The target is a putative redox protein from Bacillaceae.

Target sequence: MLFKFKEEGIRVEVEYGILDISEDPYHGYKPEHLLVASIAGSSAKEFTDLLELHHTHVDDFFIRTEVKKDPKDDHKMTKIKLHFVVKGRNLNIDKLYRLLEQARQRCMISRALENSVEIDETLEIVSLR

Starting nanobody sequence: DVQLVESGGGLVQAGGSLRLSCAASGFTLSKYPMYWGRQAPGKGREWVSGIFPGKVGTAYASSVKGRFTISRDNAKNTLYLQMNNLKPEDTALYYCARSDYISDDTSIYYWGQGTQVTVSS

Co-folded model of the target and the binder:
């Protein structure tokens, strides 16, 4: 990957398109948001793959994220929370928990960070009729 | 011998609070996925909350999230459900459960006998 300096940030071109990175939200994506998005996106993909592999139907899910920082250590990220909300009919919470735990073990991005940032997950079940 | 004994149920007015307990014996509670479920009269069983070993932590049904809190005391080998802002639709037999994963579609569940919660309007 080649990152080119810009007046208001930095730019890289990847297969999907141009990615502008900046602390100014009018000139690109914030680095923190890209880090969190990579973790959430990778976790979602692994979870989706496991749901499909194990023939587990859900109607929808989404992930809410929260970042904790230590103000005494230059606002170092200390924890990232991933809040999975799963919607469906006749959901087996035990199976969903086990698949989510497996998805975490398969997420290379989360595992790369696990000794530096605590990554916690929670689960919420929305039962549809 | 795995045993789960629920307590703390009773009659409470809407808006009130109760704390349910589940005393576990024959195993170390913190090593297993543990659940609270409930069954209202004339309805099927409903999952309420879970607490897990590992990083997933906890789970809630959206109908109780923000009002109910699952917790455990490892020293007492006891699971809890703190129920706040109770509503008449929370009326049910509440039970705790431990699951043992066998395979993809099969778990063995160990259930308590349950404790009755009745919420009057």
């Amino acid at each position: 990957m080649l990152f080119k300096f810009k007046e208001e940030g930095i730019r890289v071109e990847v297969e999907y398109g141009i990615l502008d990175i900046s602390e100014d939200p009018y000139h690109g994506y914030k680095p923190e948001h890209l880090l969190v998005a990579s973790i959430a996106g990778s976790s979602a993909k692994e979870f989706t793959d496991l749901l499909e592999l194990h023939h587990t139907h859900v109607d929808d899910f989404f992930i809410r994220t929260e970042v904790k920082k230590d103000p005494k250590d230059d606002h170092k990220m200390t924890k990232i929370k991933l809040h999975f909300v799963v919607k469906g009919r006749n959901l087996n919470i035990d199976k969903l928990y086990r698949l989510l735990e497996q998805a975490r073990q398969r997420c290379m991005i989360s595992r790369a960070l696990e000794n530096s940032v605590e990554i916690d997950e929670t689960l919420e079940i929305v039962s549809l009729r | 011998d795995v045993q789960l004994v629920e307590s703390g149920g009773g009659l409470v007015q809407a808006g009130g609070s109760l704390r349910l307990s589940c005393a576990a014996s024959g195993f170390t509670l913190s090593k297993y996925p543990m659940y609270w479920g409930r069954q209202a009269p004339g309805k099927g069983r409903e999952w309420v909350s879970g607490i897990f070993p590992g990083k997933v932590g906890t789970a809630y049904a959206s109908s109780v999230k923000g009002r109910f809190t699952i917790s455990r005391d490892n020293a007492k080998n006891t699971l809890y459900l703190q129920m706040n802002n109770l509503k008449p639709e929370d009326t049910a037999l509440y039970y705790c459960a431990r699951s043992d994963y066998i395979s993809d579609d099969t778990s063995i569940y160990y259930w308590g006998q349950g404790t009755q919660v009745t919420v009057s309007s």

All structures and outcomes here are computational predictions of the binding interface, not measurements.

In round 1, Y35F/T58S is predicted to lower affinity, so the starting design remains the running best. The binder's Tyr35, in CDR1, rests against target Ile93 and Asp94 and hydrogen-bonds to the latter, while its CDR2 Thr58 pairs backbones with target Leu123. The variant has no reliable pose. The missing tyrosine hydroxyl is a plausible cause, but the edits are not separated.

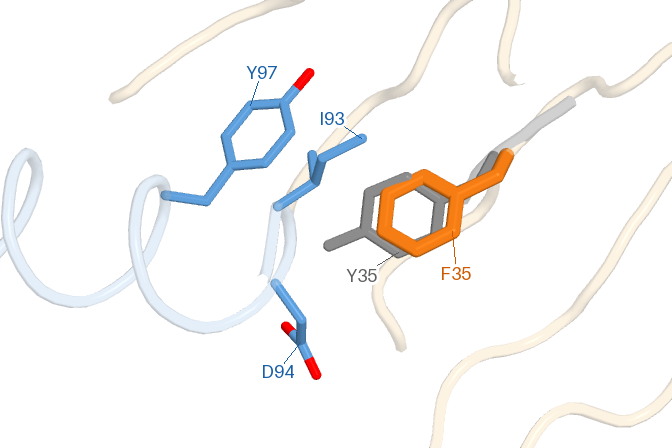
Y35F beside target Ile93, Asp94 and Tyr97, with the old side chain gray, the new one orange and the target's residues blue. Dashes in these pictures mark polar contacts in a single prediction; a bond that most other predictions lack is treated as absent in the text.

Round 2 brings G57S/T58R, which is expected to bind better and becomes the running best. In CDR2, Gly57 only grazes target Glu121, whereas Ser57 hydrogen-bonds to that residue's backbone and to target Asp120. Binder Arg58 keeps the backbone bond to target Leu123, so the new bonds at position 57 are the likelier source of the gain.

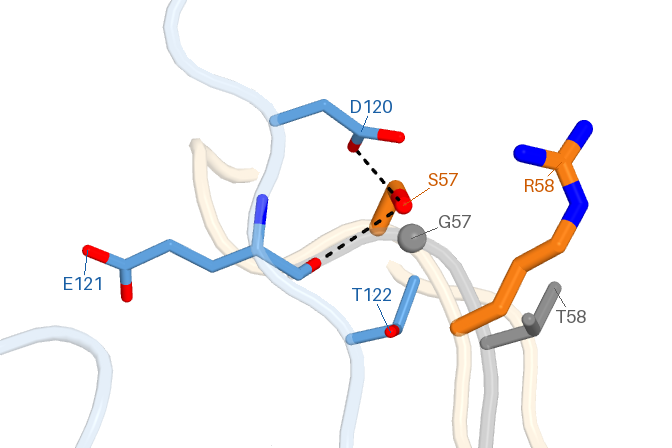
G57S and T58R beside target Asp120, Glu121 and Thr122.

In round 3, modelled binding by P33T/D105N trails that of the running best. CDR1 Pro33 lies against target Tyr97, which threonine hardly reaches. In CDR3, neutralizing Asp105 removes its salt bridge to target Lys95. Binder Asp104 takes over that bridge, so looser packing may matter more than the lost charge.

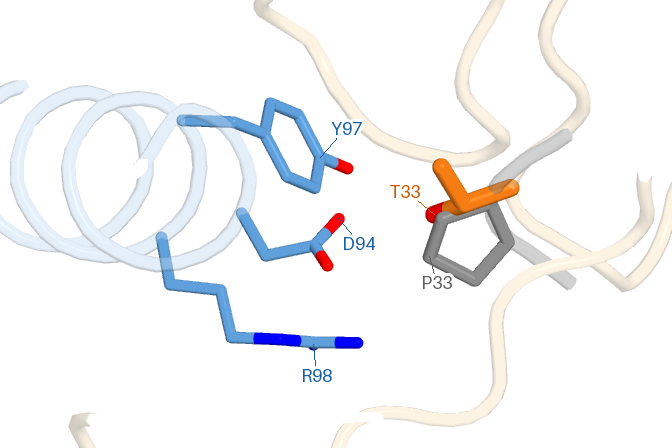
P33T beside target Asp94, Tyr97 and Arg98.

In round 4, P53V/S99N is predicted to perform far worse than the running best and cannot be placed with confidence. CDR2 Pro53 only brushes target Tyr97, but CDR3 Ser99 hydrogen-bonds to both Asp94 and Arg98 on the target's helix. Asparagine may fit poorly between them, and removing proline may loosen CDR2.

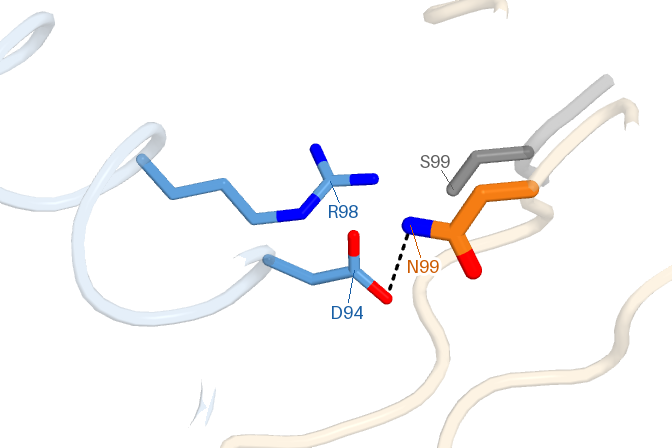
S99N beside target Asp94 and Arg98.

Round 5's R58V/S99E is computed to lower affinity sharply, leaving no dependable pose. The bond from binder position 58 to target Leu123 uses the backbone, which valine could also supply. Glutamate is more suspect, since it replaces the small hydroxyl of binder Ser99 with a negative charge near target Asp94.

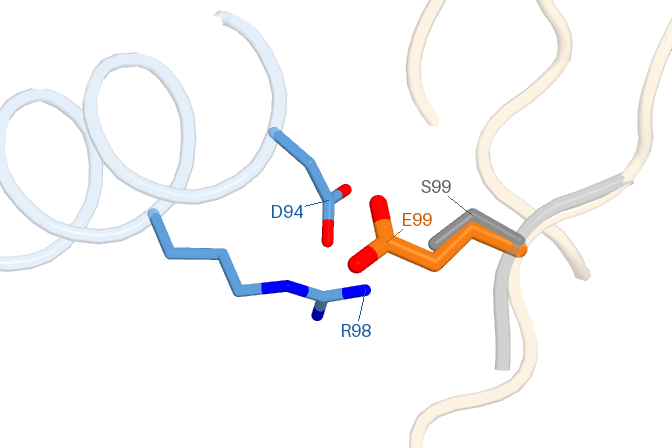
S99E laid onto the earlier design's pose, beside target Asp94 and Arg98.

Round 6 brings K55P/R58T/I102G/D104G, which is expected to bind far worse. In the running best, binder Lys55 contacts target Glu101 and Arg104, and binder Arg58 pairs with target Leu123. In CDR3, Asp104 bonds to target His54, while Ile102 has no lasting partner. Two new glycines could make that loop too flexible, but without a credible pose the cause stays open.

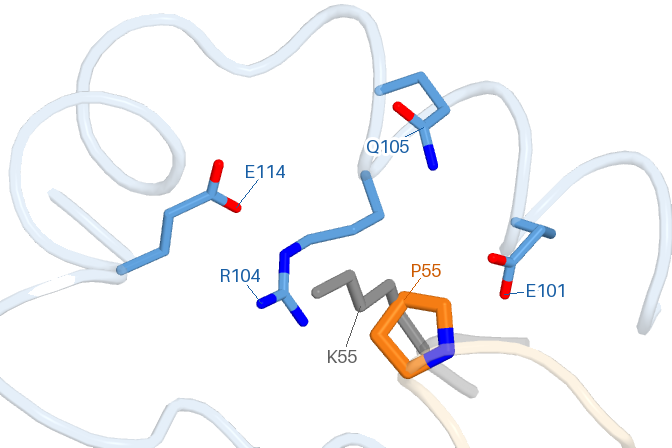
K55P laid onto the earlier design's pose, near target Glu101 and Arg104.

In round 7, predicted binding by Y35S/Y101W falls short of the running best. Binder Ser35 loses tyrosine's contacts with target Ile93 and Asp94, suggesting that a hydroxyl needs the ring's reach here. In CDR3, Trp101 leans on target Arg98 just as Tyr101 does, which points toward position 35 as the problem.

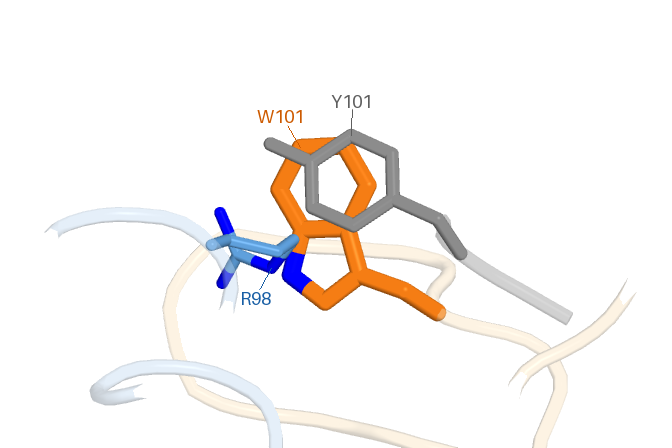
Y101W beside target Arg98.

In round 8, S57G/Y101P performs worse than the running best in the model. Binder Gly57 retains the backbone pairing with target Glu121 but gives up serine's other bonds, including the one to target Asp120. Binder Pro101 still meets target Arg98. This supports a role for the serine hydroxyl, although proline could also strain CDR3.

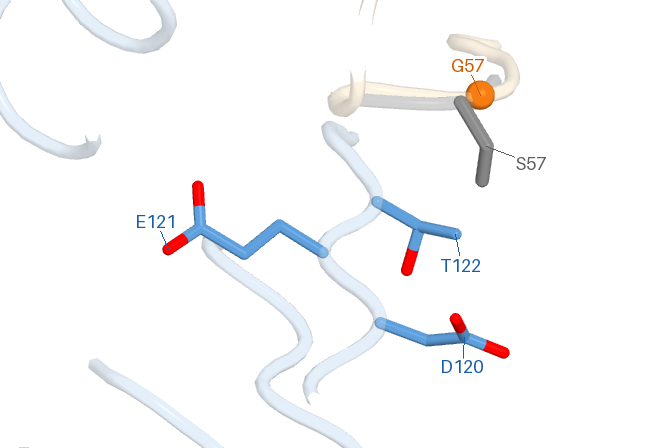
S57G beside target Asp120, Glu121 and Thr122.

Round 9's P33E/F52M/Y101E/Y109S is predicted to be strongly affinity-lowering, and its pose is uncertain. The edits remove the binder rings that meet target Tyr97 (Pro33 and CDR2 Phe52) and Arg98 (Tyr101), plus CDR3 Tyr109, which skims target Asn92 and Asp94. Lost packing and added negative charge near Asp94 could both contribute.

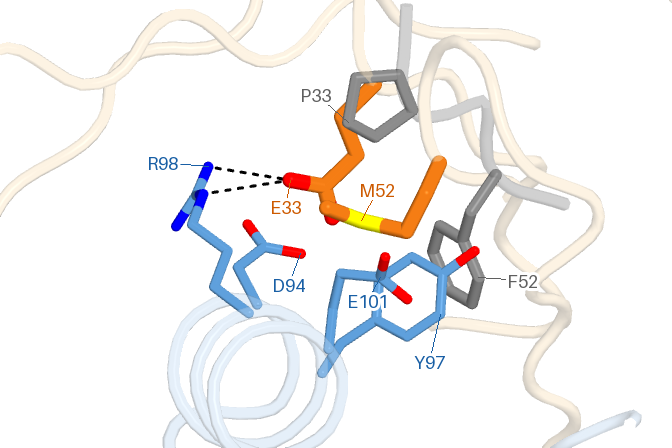
P33E and F52M beside target Asp94, Tyr97, Arg98 and Glu101.

With P53L/V56W/A59L/D105E in round 10, the forecast is much weaker binding and no settled pose. In CDR2, Val56 nestles against target Tyr97 and Leu100, Ala59 against target Ile93 and Leu123, and Pro53 sits at the edge of Tyr97. Enlarging all three probably crowds the interface. D105E keeps the charge that pairs with target Lys95 and seems less disruptive.

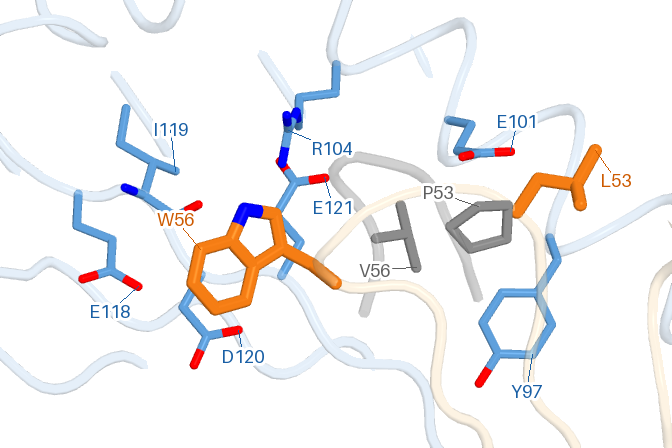
V56W and P53L near target Tyr97, Glu101, Arg104 and Glu121.

In round 11, computed binding by G54K/V56Y lags far behind the running best, again without a trustworthy pose. Binder Gly54 lightly touches target Tyr97 and Glu101, and binder Val56 packs against that same helix. Lysine and tyrosine may both need more room than this part of CDR2 has.

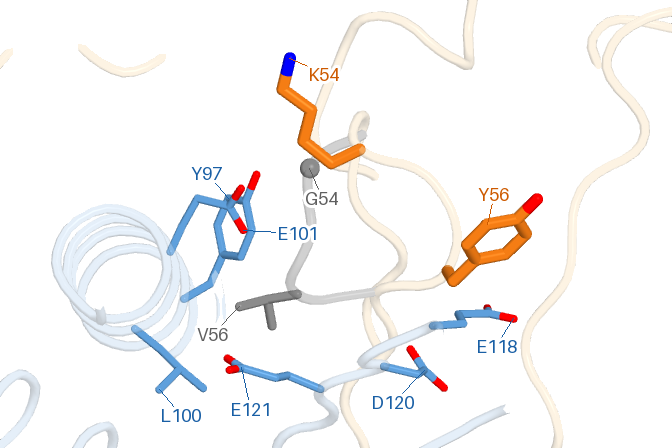
V56Y and G54K laid onto the earlier design's pose, near target Tyr97, Leu100 and Glu101.

In round 12, I102S/T106G is predicted to outperform the running best and is carried forward with G57S/T58R. Neither CDR3 position holds a steady target contact before or after. Binder Lys55 gains a backbone bond to target Glu121, so the effect may be indirect. Local contacts do not explain it.

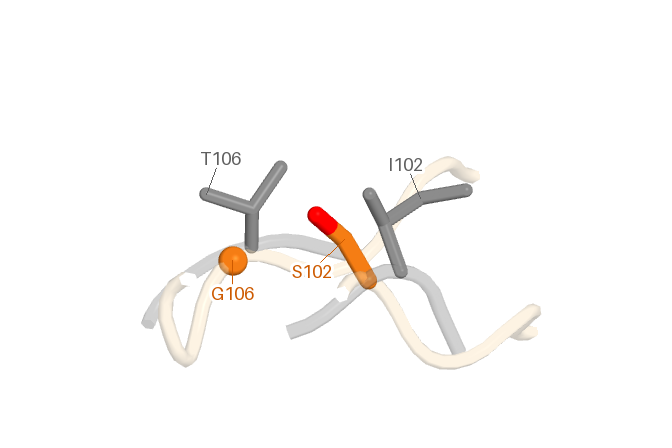
I102S and T106G, with no target residue close enough to draw.

Round 13's P53L/S99F is modelled as greatly reducing affinity, with no convincing placement on the target. Phenylalanine's side chain cannot make the bonds from binder Ser99 to target Asp94 and Arg98, and like asparagine and glutamate it adds bulk. Replacing binder Pro53 beside target Tyr97 may add to the cost.

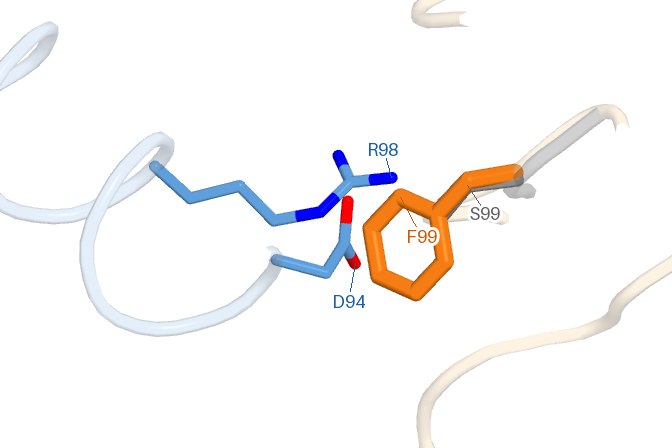
S99F laid onto the earlier design's pose, beside target Asp94 and Arg98.

Round 14 brings Y35H/R58L, which is expected to bind worse. Binder His35 keeps the hydrogen bond to target Asp94 but loses the packing there and on Ile93, suggesting that the bond alone is insufficient. Binder Leu58 preserves the backbone pairing with target Leu123. Other losses include the bond from binder Ser57 to target Asp120, so either edit could be responsible.

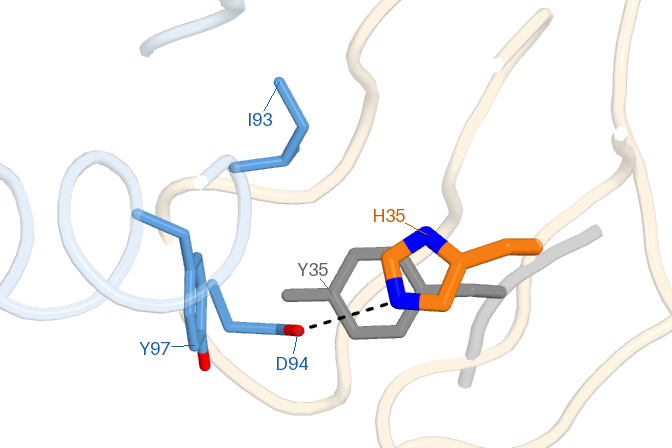
Y35H beside target Ile93, Asp94 and Tyr97.

In round 15, predicted binding by K55P/S103P/D104G/I108K surpasses that of the running best, and all four edits are kept. Binder Pro55 retains lysine's packing on target Arg104 and its backbone bond to target Glu121, while removing a positive charge that probably repels the arginine. The three CDR3 positions have no stable target contact before or after. Elsewhere, binder Tyr109 now packs against and bonds to target Asp94, and binder Val56 loses its bond to target Glu101.

No single edit can take the credit. Since K55P and D104G also appear in round 6, that loss likely reflects the accompanying edits or the different CDR3 background.

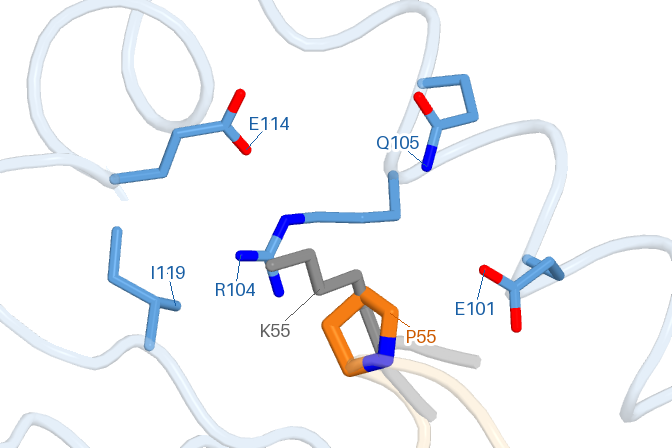
K55P near target Glu101, Arg104 and Ile119.

In round 16, Y35W/V56L is computed to fare far worse than the running best and yields no reliable pose. Tryptophan replaces the binder's phenol at target Ile93 and Asp94 with a larger ring. Leucine lengthens a side chain already surrounded by target Tyr97, Leu100, Glu101 and Glu121. Either could overfill its site.

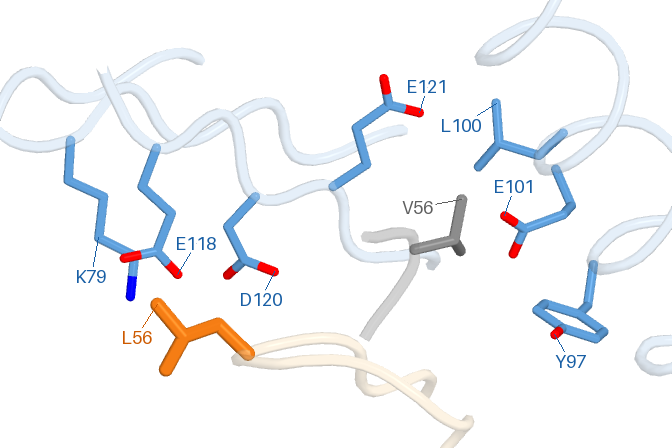
V56L laid onto the earlier design's pose, near target Tyr97, Leu100, Glu101 and Glu121.

Round 17's P55S/A59V is predicted to cut affinity steeply, leaving the pose unresolved. Serine gives up the rigid ring that binder Pro55 sets against target Arg104. Valine adds branching where binder Ala59 meets target Ile93 and Leu123. A looser loop and crowding are both plausible causes.

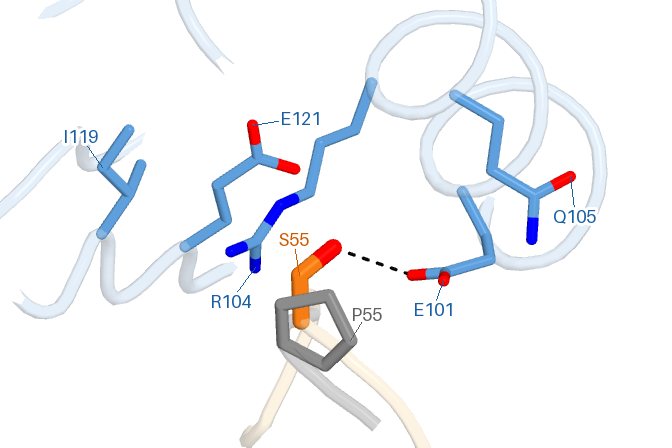
P55S near target Glu101, Arg104 and Glu121.

The overall best design comes from round 15 and carries K55P/G57S/T58R/I102S/S103P/D104G/T106G/I108K. It is predicted to be far better than the start, with moderate confidence in its interface.

Final sequence: DVQLVESGGGLVQAGGSLRLSCAASGFTLSKYPMYWGRQAPGKGREWVSGIFPGPVSRAYASSVKGRFTISRDNAKNTLYLQMNNLKPEDTALYYCARSDYSPGDGSKYYWGQGTQVTVSS

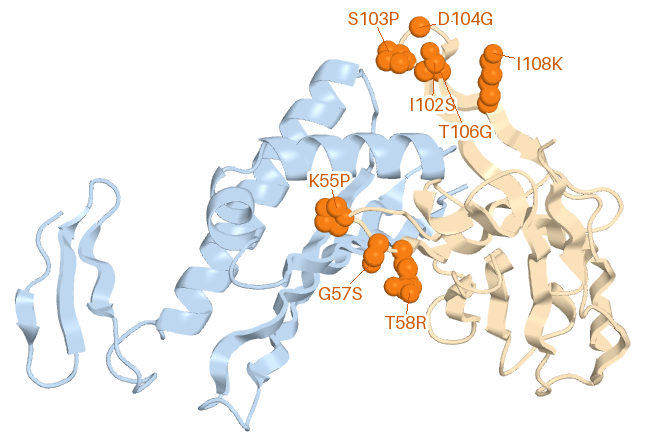
The final complex, with the target pale blue, the binder pale orange and side chains that differ from the start as orange spheres.

The predictions favor a binder that grips both the target's Ile93 to Arg104 helix and its Ile119 to Val126 strand. Along the strand, binder positions 55, 57, 58, 60 and 62 make backbone bonds to target Glu121, Leu123 and Ile125, and a small hydroxyl at binder position 57 adds a bond to target Asp120. On the helix, the favored binder offers Tyr35 for both packing and hydrogen bonding, the rings of Pro33 and Phe52 against target Tyr97, and an uncharged Pro55 beside target Arg104. Its small Ser99 bridges target Asp94 and Arg98, with further bonds to Asp94 from its Ser107 and Tyr109.

Compact hydrophobic residues, Val56 and Ala59, appear to suit the binder positions that touch both helix and strand. The predictions argue against enlarging binder positions 56, 59 or 99 and against replacing Pro33, Tyr35 or Pro53, while CDR3 positions without steady target contacts leave more room for change. Because every round combines edits, these preferences remain inferences.